# Designing a minibinder for sulfurtransferase TusA

The target is sulfurtransferase TusA from Pseudomonadota.

Target sequence: MTEHLLDARGLTCPLPILRARKQLKLLEAGQCLTVLATDPSARRDFPSFCAQTGQRLVEESCDADGVLRFVIEKGA

Starting binder: SNNNNDIEAKLMEMLRRAYELLEKFKGKGGQQQEEEESVEELLEQLEQKIEQAEQQGNGGDDTDDIIEGLKIYVRIIKDQIKELKQQQQ

Co-folded model of the target and the binder:
Amino acid sequence: MTEHLLDARGLTCPLPILRARKQLKLLEAGQCLTVLATDPSARRDFPSFCAQTGQRLVEESCDADGVLRFVIEKGA
Amino acid sequence: SNNNNDIEAKLMEMLRRAYELLEKFKGKGGQQQEEEESVEELLEQLEQKIEQAEQQGNGGDDTDDIIEGLKIYVRIIKDQIKELKQQQQ
Repeated sequence: MTEHLLDARGLTCPLPILRARKQLKLLEAGQCLTVLATDPSARRDFPSFCAQTGQRLVEESCDADGVLRFVIEKGA
Repeated sequence: SNNNNDIEAKLMEMLRRAYELLEKFKGKGGQQQEEEESVEELLEQLEQKIEQAEQQGNGGDDTDDIIEGLKIYVRIIKDQIKELKQQQQ
């Protein structure tokens, strides 16, 4: 069970999205990428990014330290 | 100096400015025709500059990735504007 992680903490708009796009290009359909981010704009941008690119946003959460977490399933 | 870095930085600045204007649009509670028009104008300018940079073809692989990602980001902002307009009705 392979986990794919992109650590985008400390990066600001538009870098988390650009890095996530690059990583998702390497994945097969159905594989998931977990993205960690601290830029508040990621909360707005990742749902729209997934909708625009045909990916499925499986999970969105924020931990006690303010780290946003997105789990994105590569679309077909 | 590397001219590719200047172009990329300018494009990212324009996107960031469009994002800041969008945030003001969202914060005005939906009565923001002028703010909406300003965001759309900046997006059009950004699209034109992205196309210019793409047509020149002198970036590296990194520049092409940034250009393609910025195109997606522009569509993200346009979608957010559409959602805000629908919420105003």

Every structure and binding effect described here is a computed prediction, not a measurement.

## Mutant 1

Problem: The parent sequence, meaning the best binder so far, is initially the starting design. Its Met12 (helix 1) rests against target Pro14, and Arg75 (helix 3) contacts and hydrogen-bonds to target Gln52. What does p.Met12Leu + p.Arg75Thr do?

Solution: Predicted binding is essentially unchanged, so the parent stays. Leu12 still meets Pro14, and Thr75 touches Gln52 without the hydrogen bond, which appears dispensable.

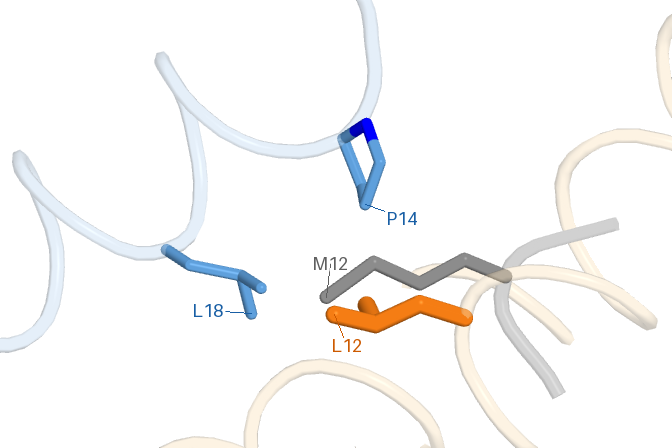
Close-up of p.Met12Leu near target Pro14 and Leu18, with the old side chain gray, the new one orange and target residues blue. Each close-up shows one of several predicted models, with close polar atoms joined by dashes; the text goes by what most predictions agree on, which may be fewer bonds.

## Mutant 2

Problem: Binder Leu15 (helix 1) lies against target Pro14, while Leu70 (helix 3) grazes target Pro14 and Leu18. How does p.Leu15Val + p.Leu70Asp fare?

Solution: It is less likely to bind, by the model, and has no reliable placement. Valine may fall short of the proline, or aspartate may suit these nonpolar surroundings poorly.

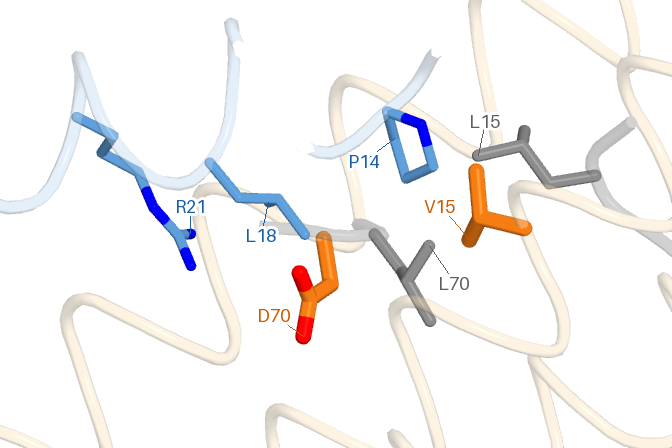
p.Leu15Val + p.Leu70Asp beside target Pro14, Leu18 and Arg21.

## Mutant 3

Problem: Binder Asp65 (helix 3) forms salt bridges with target Arg21 and Lys25. What follows from p.Asp65Ser?

Solution: Predicted affinity decreases, and the binder's position becomes uncertain. Serine is probably too short to maintain polar contacts with this basic patch.

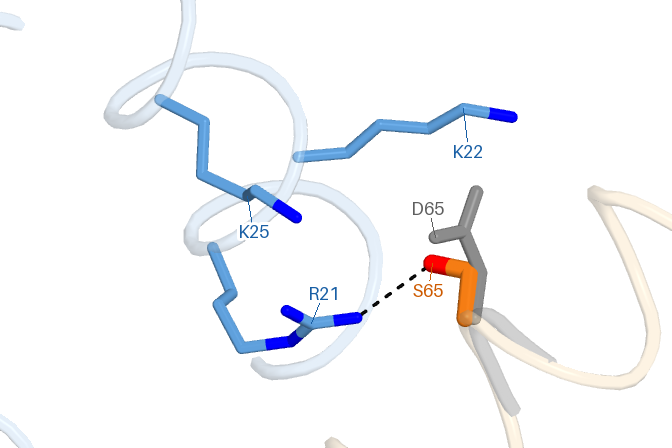
p.Asp65Ser with target Arg21, Lys22 and Lys25.

## Mutant 4

Problem: Binder Lys26 (helix 1) sits near the similarly charged target Arg44. Binder Tyr73 (helix 3) nestles against target Cys13, Pro14, Ile17 and Asp45, hydrogen-bonding to the last. What about p.Lys26Ala + p.Tyr73Phe?

Solution: The prediction is about level, and the parent stays. Ala26 hardly reaches Arg44, while Phe73 keeps the packing without the hydrogen bond. The ring may matter more than the hydroxyl, although relieved repulsion could mask a loss.

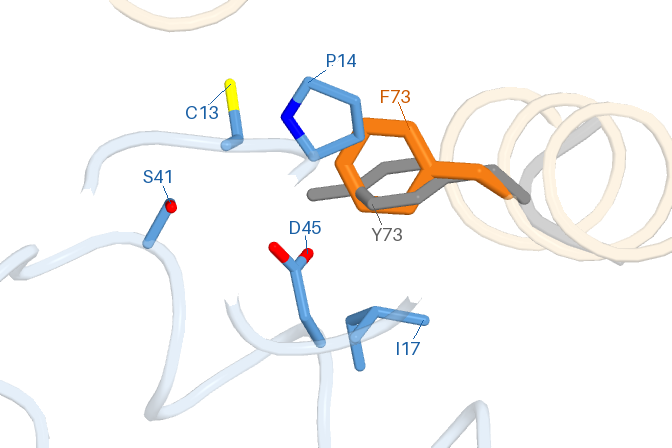
p.Tyr73Phe among target Cys13, Pro14, Ile17 and Asp45.

## Mutant 5

Problem: Binder Glu23 (helix 1) pairs with target Arg44, and Asp79 (helix 3) brushes target Gln52. How does p.Glu23Tyr + p.Asp79Tyr compare?

Solution: Predicted affinity holds steady, and neither substitution is kept. Tyr23 leans on target Ser41 and Arg44 and hydrogen-bonds to the Ser41 backbone, perhaps offsetting the lost salt bridge. Tyr79 remains peripheral.

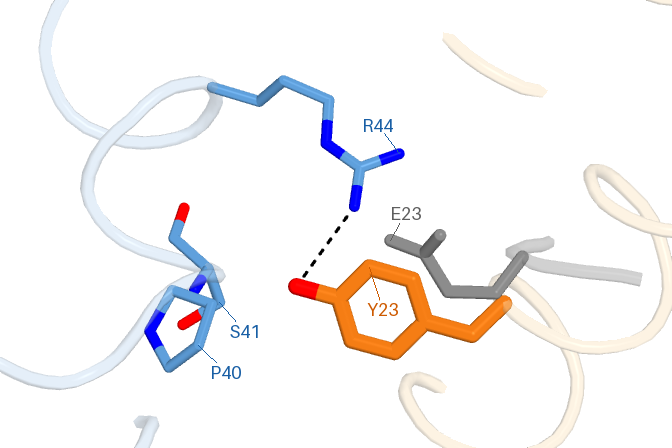
p.Glu23Tyr next to target Pro40, Ser41 and Arg44.

## Mutant 6

Problem: Binder Glu23 forms a salt bridge with target Arg44, as Asp65 does with target Arg21 and Lys25. What is expected of p.Glu23Trp + p.Asp65Tyr?

Solution: Predicted binding is weaker, with no dependable arrangement of the complex. Since binder position 23 has already tolerated a ring, lost polar contacts at 65 are the likelier cause, though tryptophan's bulk could contribute.

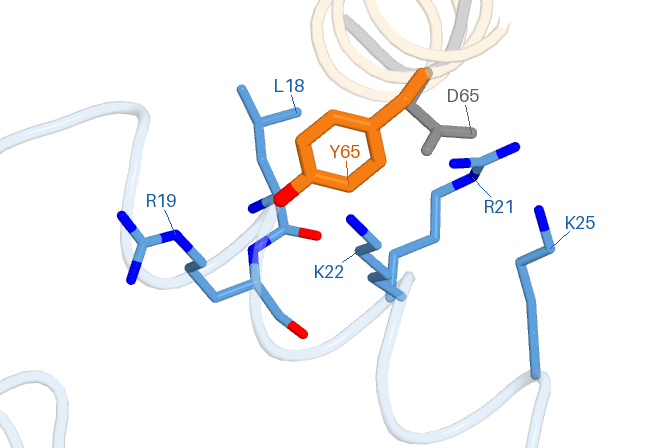
p.Asp65Tyr, overlaid on the parent's pose, near target Arg21, Lys22 and Lys25.

## Mutant 7

Problem: Binder Arg75 hydrogen-bonds to target Gln52, and neighboring Ile76 sits against target Ser48 and Phe49. What does p.Arg75Lys + p.Ile76Lys do?

Solution: The mutant comes out behind in the prediction and cannot be placed reliably. Binder position 75 has tolerated threonine, so suspicion falls on Lys76, which would bring a charge against the target's phenyl ring.

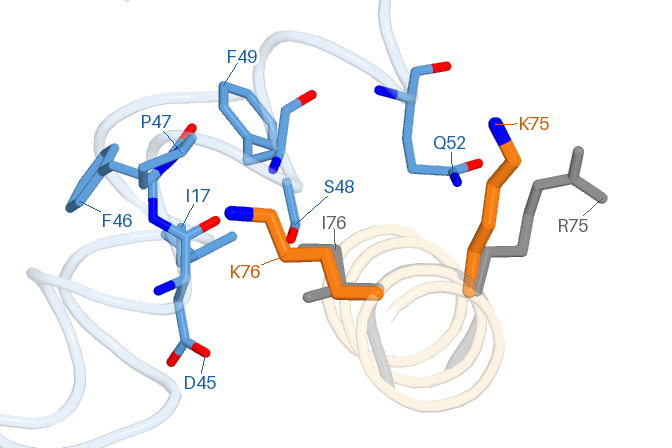
p.Arg75Lys + p.Ile76Lys, overlaid on the parent's pose, near target Ser48, Phe49 and Gln52.

## Mutant 8

Problem: Binder Tyr19 (helix 1) contacts target Ser41 and Arg44, hydrogen-bonding to the latter. How does p.Tyr19Arg fare?

Solution: Predicted binding is improved, and this mutant becomes the parent sequence. Arg19 lies along target Cys13 and Ser41 and forms a salt bridge with target Asp45, a charge match that likely explains the gain. Target Arg44 also switches partners, from binder Glu23 to Glu83.

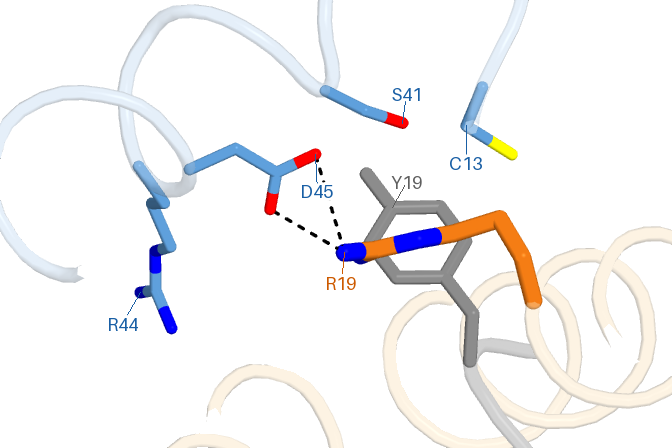
p.Tyr19Arg with target Cys13, Ser41, Arg44 and Asp45.

## Mutant 9

Problem: Binder Asp65 now hydrogen-bonds through its backbone to target Arg21 and pairs with target Lys25. Binder Ile72 (helix 3) covers target Phe49 and Thr53. What about p.Asp65Asn + p.Ile72Val?

Solution: Predicted binding is much the same, so the parent stands. Asn65 hydrogen-bonds to Arg21 and touches target Lys22, while Val72 retains Phe49 but loses Thr53. Unlike serine, asparagine keeps aspartate's reach, suggesting that suitable hydrogen bonding can replace the charge.

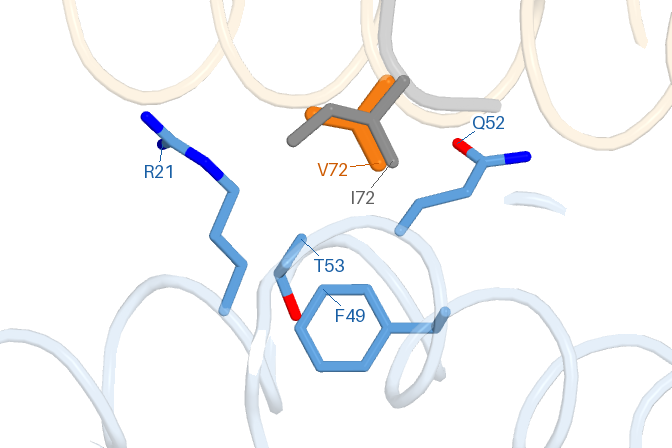
p.Ile72Val near target Arg21, Phe49 and Thr53.

## Mutant 10

Problem: Binder Gly69 (helix 3) makes only glancing contact with target Leu18 and Arg21. What follows from p.Gly69Trp?

Solution: Predicted affinity decreases sharply, and no trustworthy complex emerges. Glycine probably lets the helix approach the target closely, leaving no room for an indole ring.

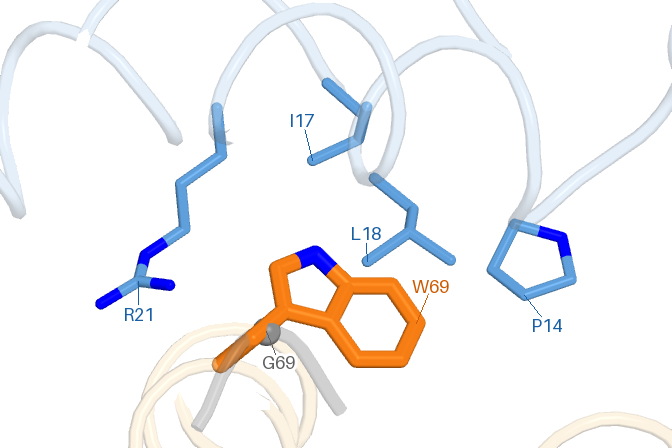
p.Gly69Trp facing target Pro14, Ile17, Leu18 and Arg21.

## Mutant 11

Problem: Binder Glu68 (helix 3) skims target Arg21, and Ile72 rests on target Phe49 and Thr53. How does p.Glu68Tyr + p.Ile72Lys compare?

Solution: It is far less likely to bind, by the model, and its placement is unresolved. Lys72 plausibly puts charge on a nonpolar patch near target Arg21, but Tyr68 may share responsibility.

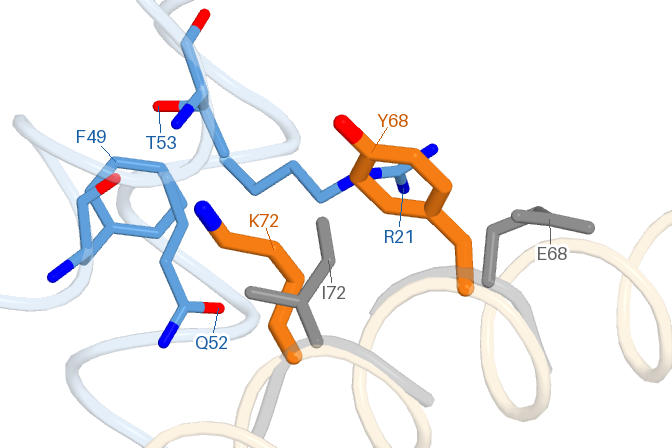
p.Glu68Tyr + p.Ile72Lys, overlaid on the parent's pose, by target Arg21, Phe49 and Thr53.

## Mutant 12

Problem: Binder Lys26 scarcely meets target Arg44, while Ile76 fits against target Asp45, Ser48 and Phe49. What is expected of p.Lys26Tyr + p.Ile76His?

Solution: Predicted binding is much weaker, without a credible docking position. Histidine's flat, polar ring may fit poorly where isoleucine sits, echoing the Lys76 result, although neither is tested alone.

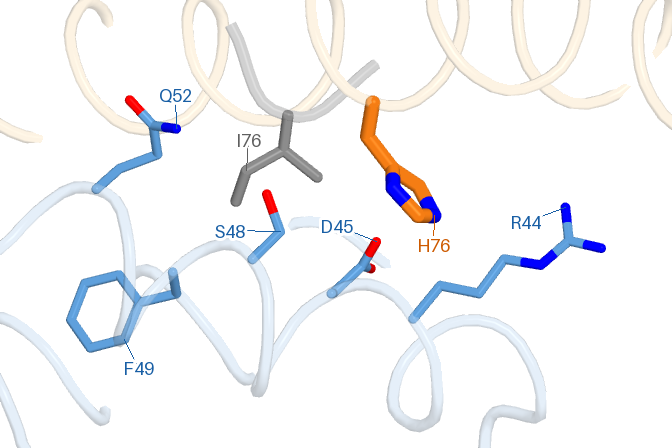
p.Ile76His beside target Asp45, Ser48 and Phe49.

## Mutant 13

Problem: Binder Arg19 contacts target Cys13 and Ser41 and pairs with target Asp45. Binder Gly69 lies just within reach of target Leu18 and Arg21. What does p.Arg19Leu + p.Gly69Asn do?

Solution: The mutant falls far behind in the prediction, and its orientation is uncertain. Leucine cannot form the salt bridge, and asparagine may crowd the space glycine leaves; either could be responsible.

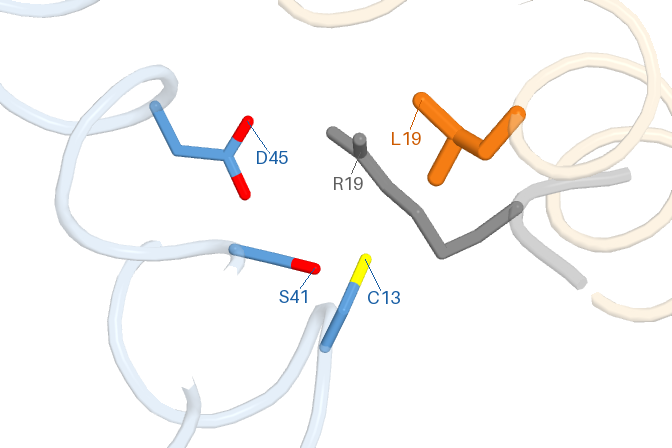
p.Arg19Leu with target Cys13, Ser41 and Asp45.

## Mutant 14

Problem: Binder Arg16 (helix 1) grazes target Cys13, and Lys26 grazes target Arg44. How does p.Arg16Gln + p.Lys26Phe fare?

Solution: Predicted affinity barely moves, and the parent is retained. Neither new side chain holds a lasting target contact, so the old ones probably contribute little in this parent. Tolerance of Phe26 also points toward His76 as the trouble in mutant 12.

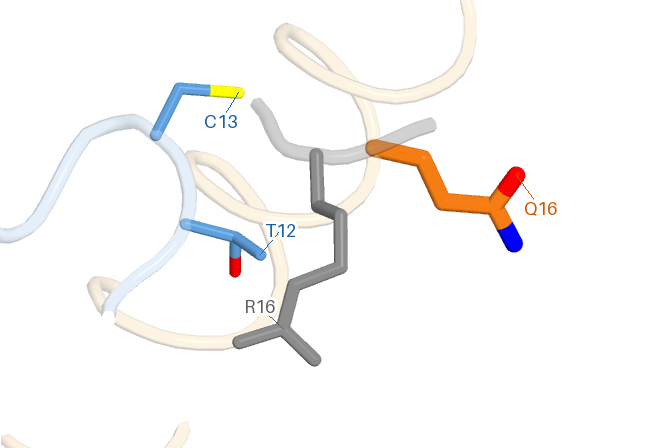
p.Arg16Gln near target Thr12 and Cys13.

## Mutant 15

Problem: Binder Lys26 only brushes target Arg44, and Ile67 (helix 3) has no persistent target contact. What about p.Lys26Arg + p.Ile67Leu?

Solution: Predicted affinity increases greatly, making this the new parent sequence. Arg26 lies against Arg44 despite their like charges, while Leu67 stays off the target. Binder Arg16 now touches target Cys13 and hydrogen-bonds to its backbone, binder Ile76 reaches target Ile17, and the salt bridge from binder Glu83 disappears. Arginines can stack, and Leu67 might adjust helix packing, but neither substitution can be credited alone.

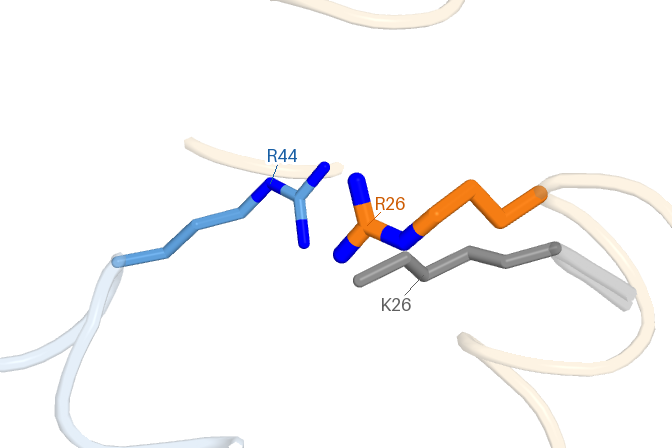
p.Lys26Arg beside target Arg44.

## Mutant 16

Problem: Binder Arg26 lies against target Arg44, and Leu70 now rests on target Leu18. What follows from p.Arg26Ala + p.Leu70Arg?

Solution: Predicted binding is reduced. Ala26 loses the target, Arg70 still touches Leu18, and binder Arg16 and Tyr73 stop packing against target Cys13. The lost arginine contact or the charge beside a nonpolar leucine could account for this.

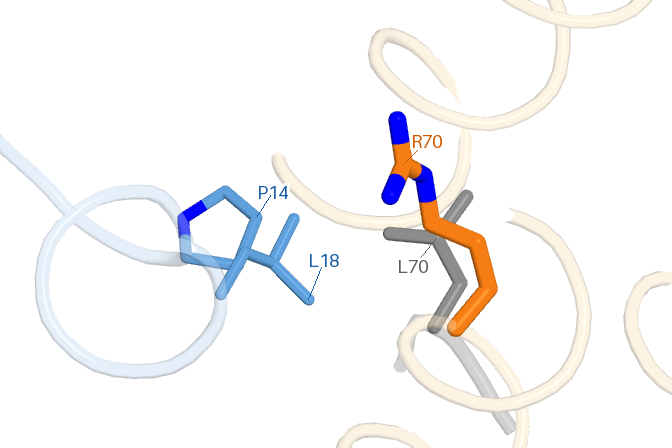
p.Leu70Arg near target Pro14 and Leu18.

## Mutant 17

Problem: Binder Arg26 contacts target Arg44, while Tyr73 sits among target Cys13, Pro14, Ile17 and Asp45, hydrogen-bonding to the aspartate. How does p.Arg26Lys + p.Tyr73Trp compare?

Solution: Predicted binding is far weaker. Lys26 remains near Arg44's charge without packing against it, and Trp73 keeps the same neighbors but no hydrogen bond. Binder Arg16 loses Cys13, and Ile76 loses Ile17. Because Phe73 is tolerated earlier, tryptophan's bulk or the return to lysine seems a likelier cause than the missing hydroxyl.

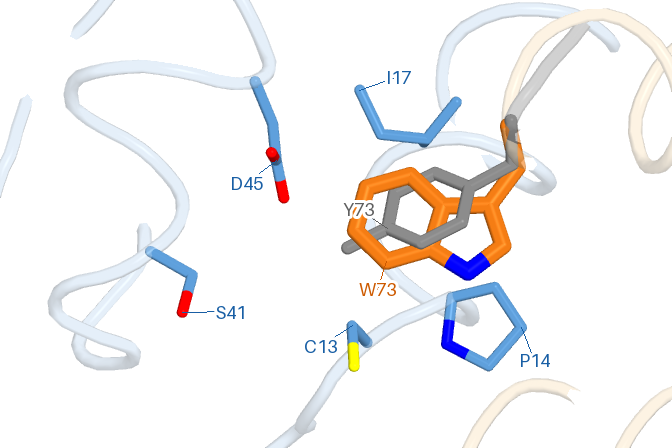
p.Tyr73Trp among target Cys13, Pro14, Ile17 and Asp45.

## Mutant 18

Problem: Binder Glu68 lightly touches target Arg21, and Asp79 now hydrogen-bonds to target Gln52. What is expected of p.Glu68Ile + p.Asp79Glu?

Solution: The mutant roughly ties in the prediction, so the parent stays. Ile68 settles against Arg21, while Glu79 hardly reaches Gln52. The changes may cancel, or both positions may matter little.

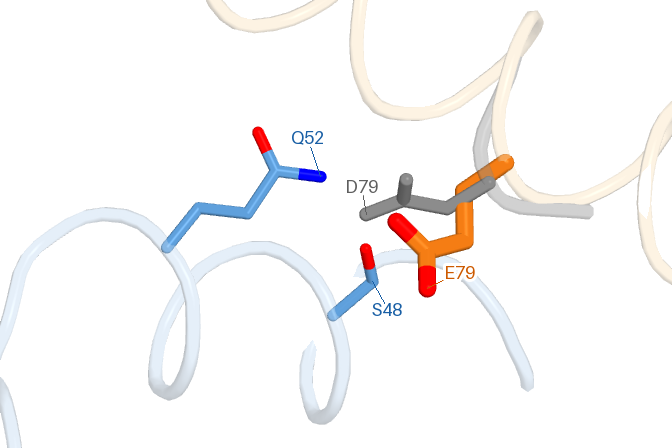
p.Asp79Glu near target Ser48 and Gln52.

## Mutant 19

Problem: Binder Met12 now contacts target Pro14, Leu15 and Leu18, and Leu70 meets target Leu18. What does p.Met12Ile + p.Leu70Met do?

Solution: It is more likely to bind, by the model, and both substitutions are kept. Ile12 retains only Pro14, and Met70 stays on Leu18. Binder Ile72 gains target Arg21, while Tyr73 loses target Cys13. These contacts do not clearly explain the gain.

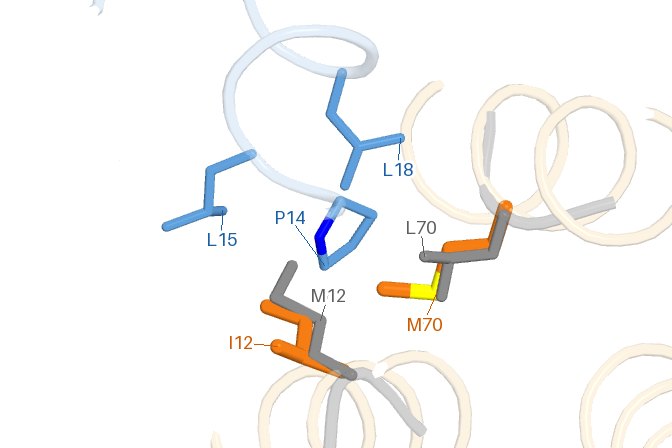
p.Met12Ile + p.Leu70Met with target Pro14, Leu15 and Leu18.

## The resulting binder

Mutant 19 is the best overall, carrying p.Met12Ile + p.Tyr19Arg + p.Lys26Arg + p.Ile67Leu + p.Leu70Met. Its predicted binding is far stronger than the starting design's, and its interface is modelled with confidence.

Final sequence: SNNNNDIEAKLIEMLRRARELLEKFRGKGGQQQEEEESVEELLEQLEQKIEQAEQQGNGGDDTDDILEGMKIYVRIIKDQIKELKQQQQ

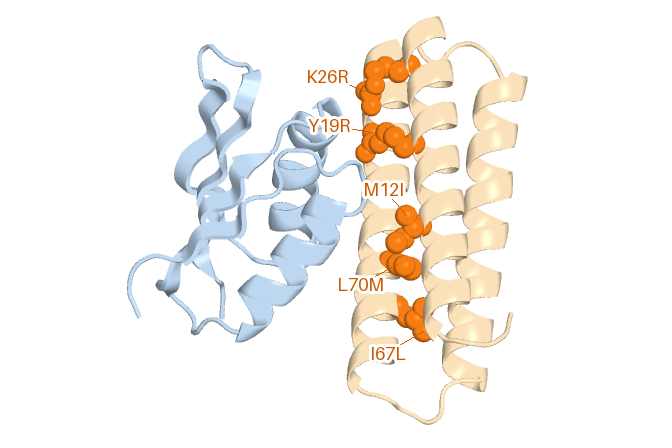
The whole final complex, with the target pale blue, the binder pale orange and side chains that differ from the start as orange spheres.

## What the predictions favor against TusA

The predictions favor a nonpolar center. Binder Ile12 and Leu15 cover target Pro14, Met70 meets target Leu18, and Ile72 and Ile76 flank target Phe49. Binder position 73 suits tyrosine or phenylalanine against target Pro14, Ile17 and Asp45, and position 69 is best left as glycine.

Around that center, they favor well-placed polar groups. Arginine at binder position 19, paired with target Asp45, is the only substitution that improves predicted binding when tested alone. Binder position 65 suits aspartate or asparagine facing target Arg21. Binder Arg26, against target Arg44, is favored together with Leu67, and Arg16 then engages the target's Cys13 loop. Binder positions 23, 68, 75 and 79 tolerate some variation.

The clearest things to avoid in the binder are tryptophan at 69 and serine at 65. Paired substitutions also warn, less decisively, against charge at 70, lysine at 72, lysine or histidine at 76, and tryptophan at 73.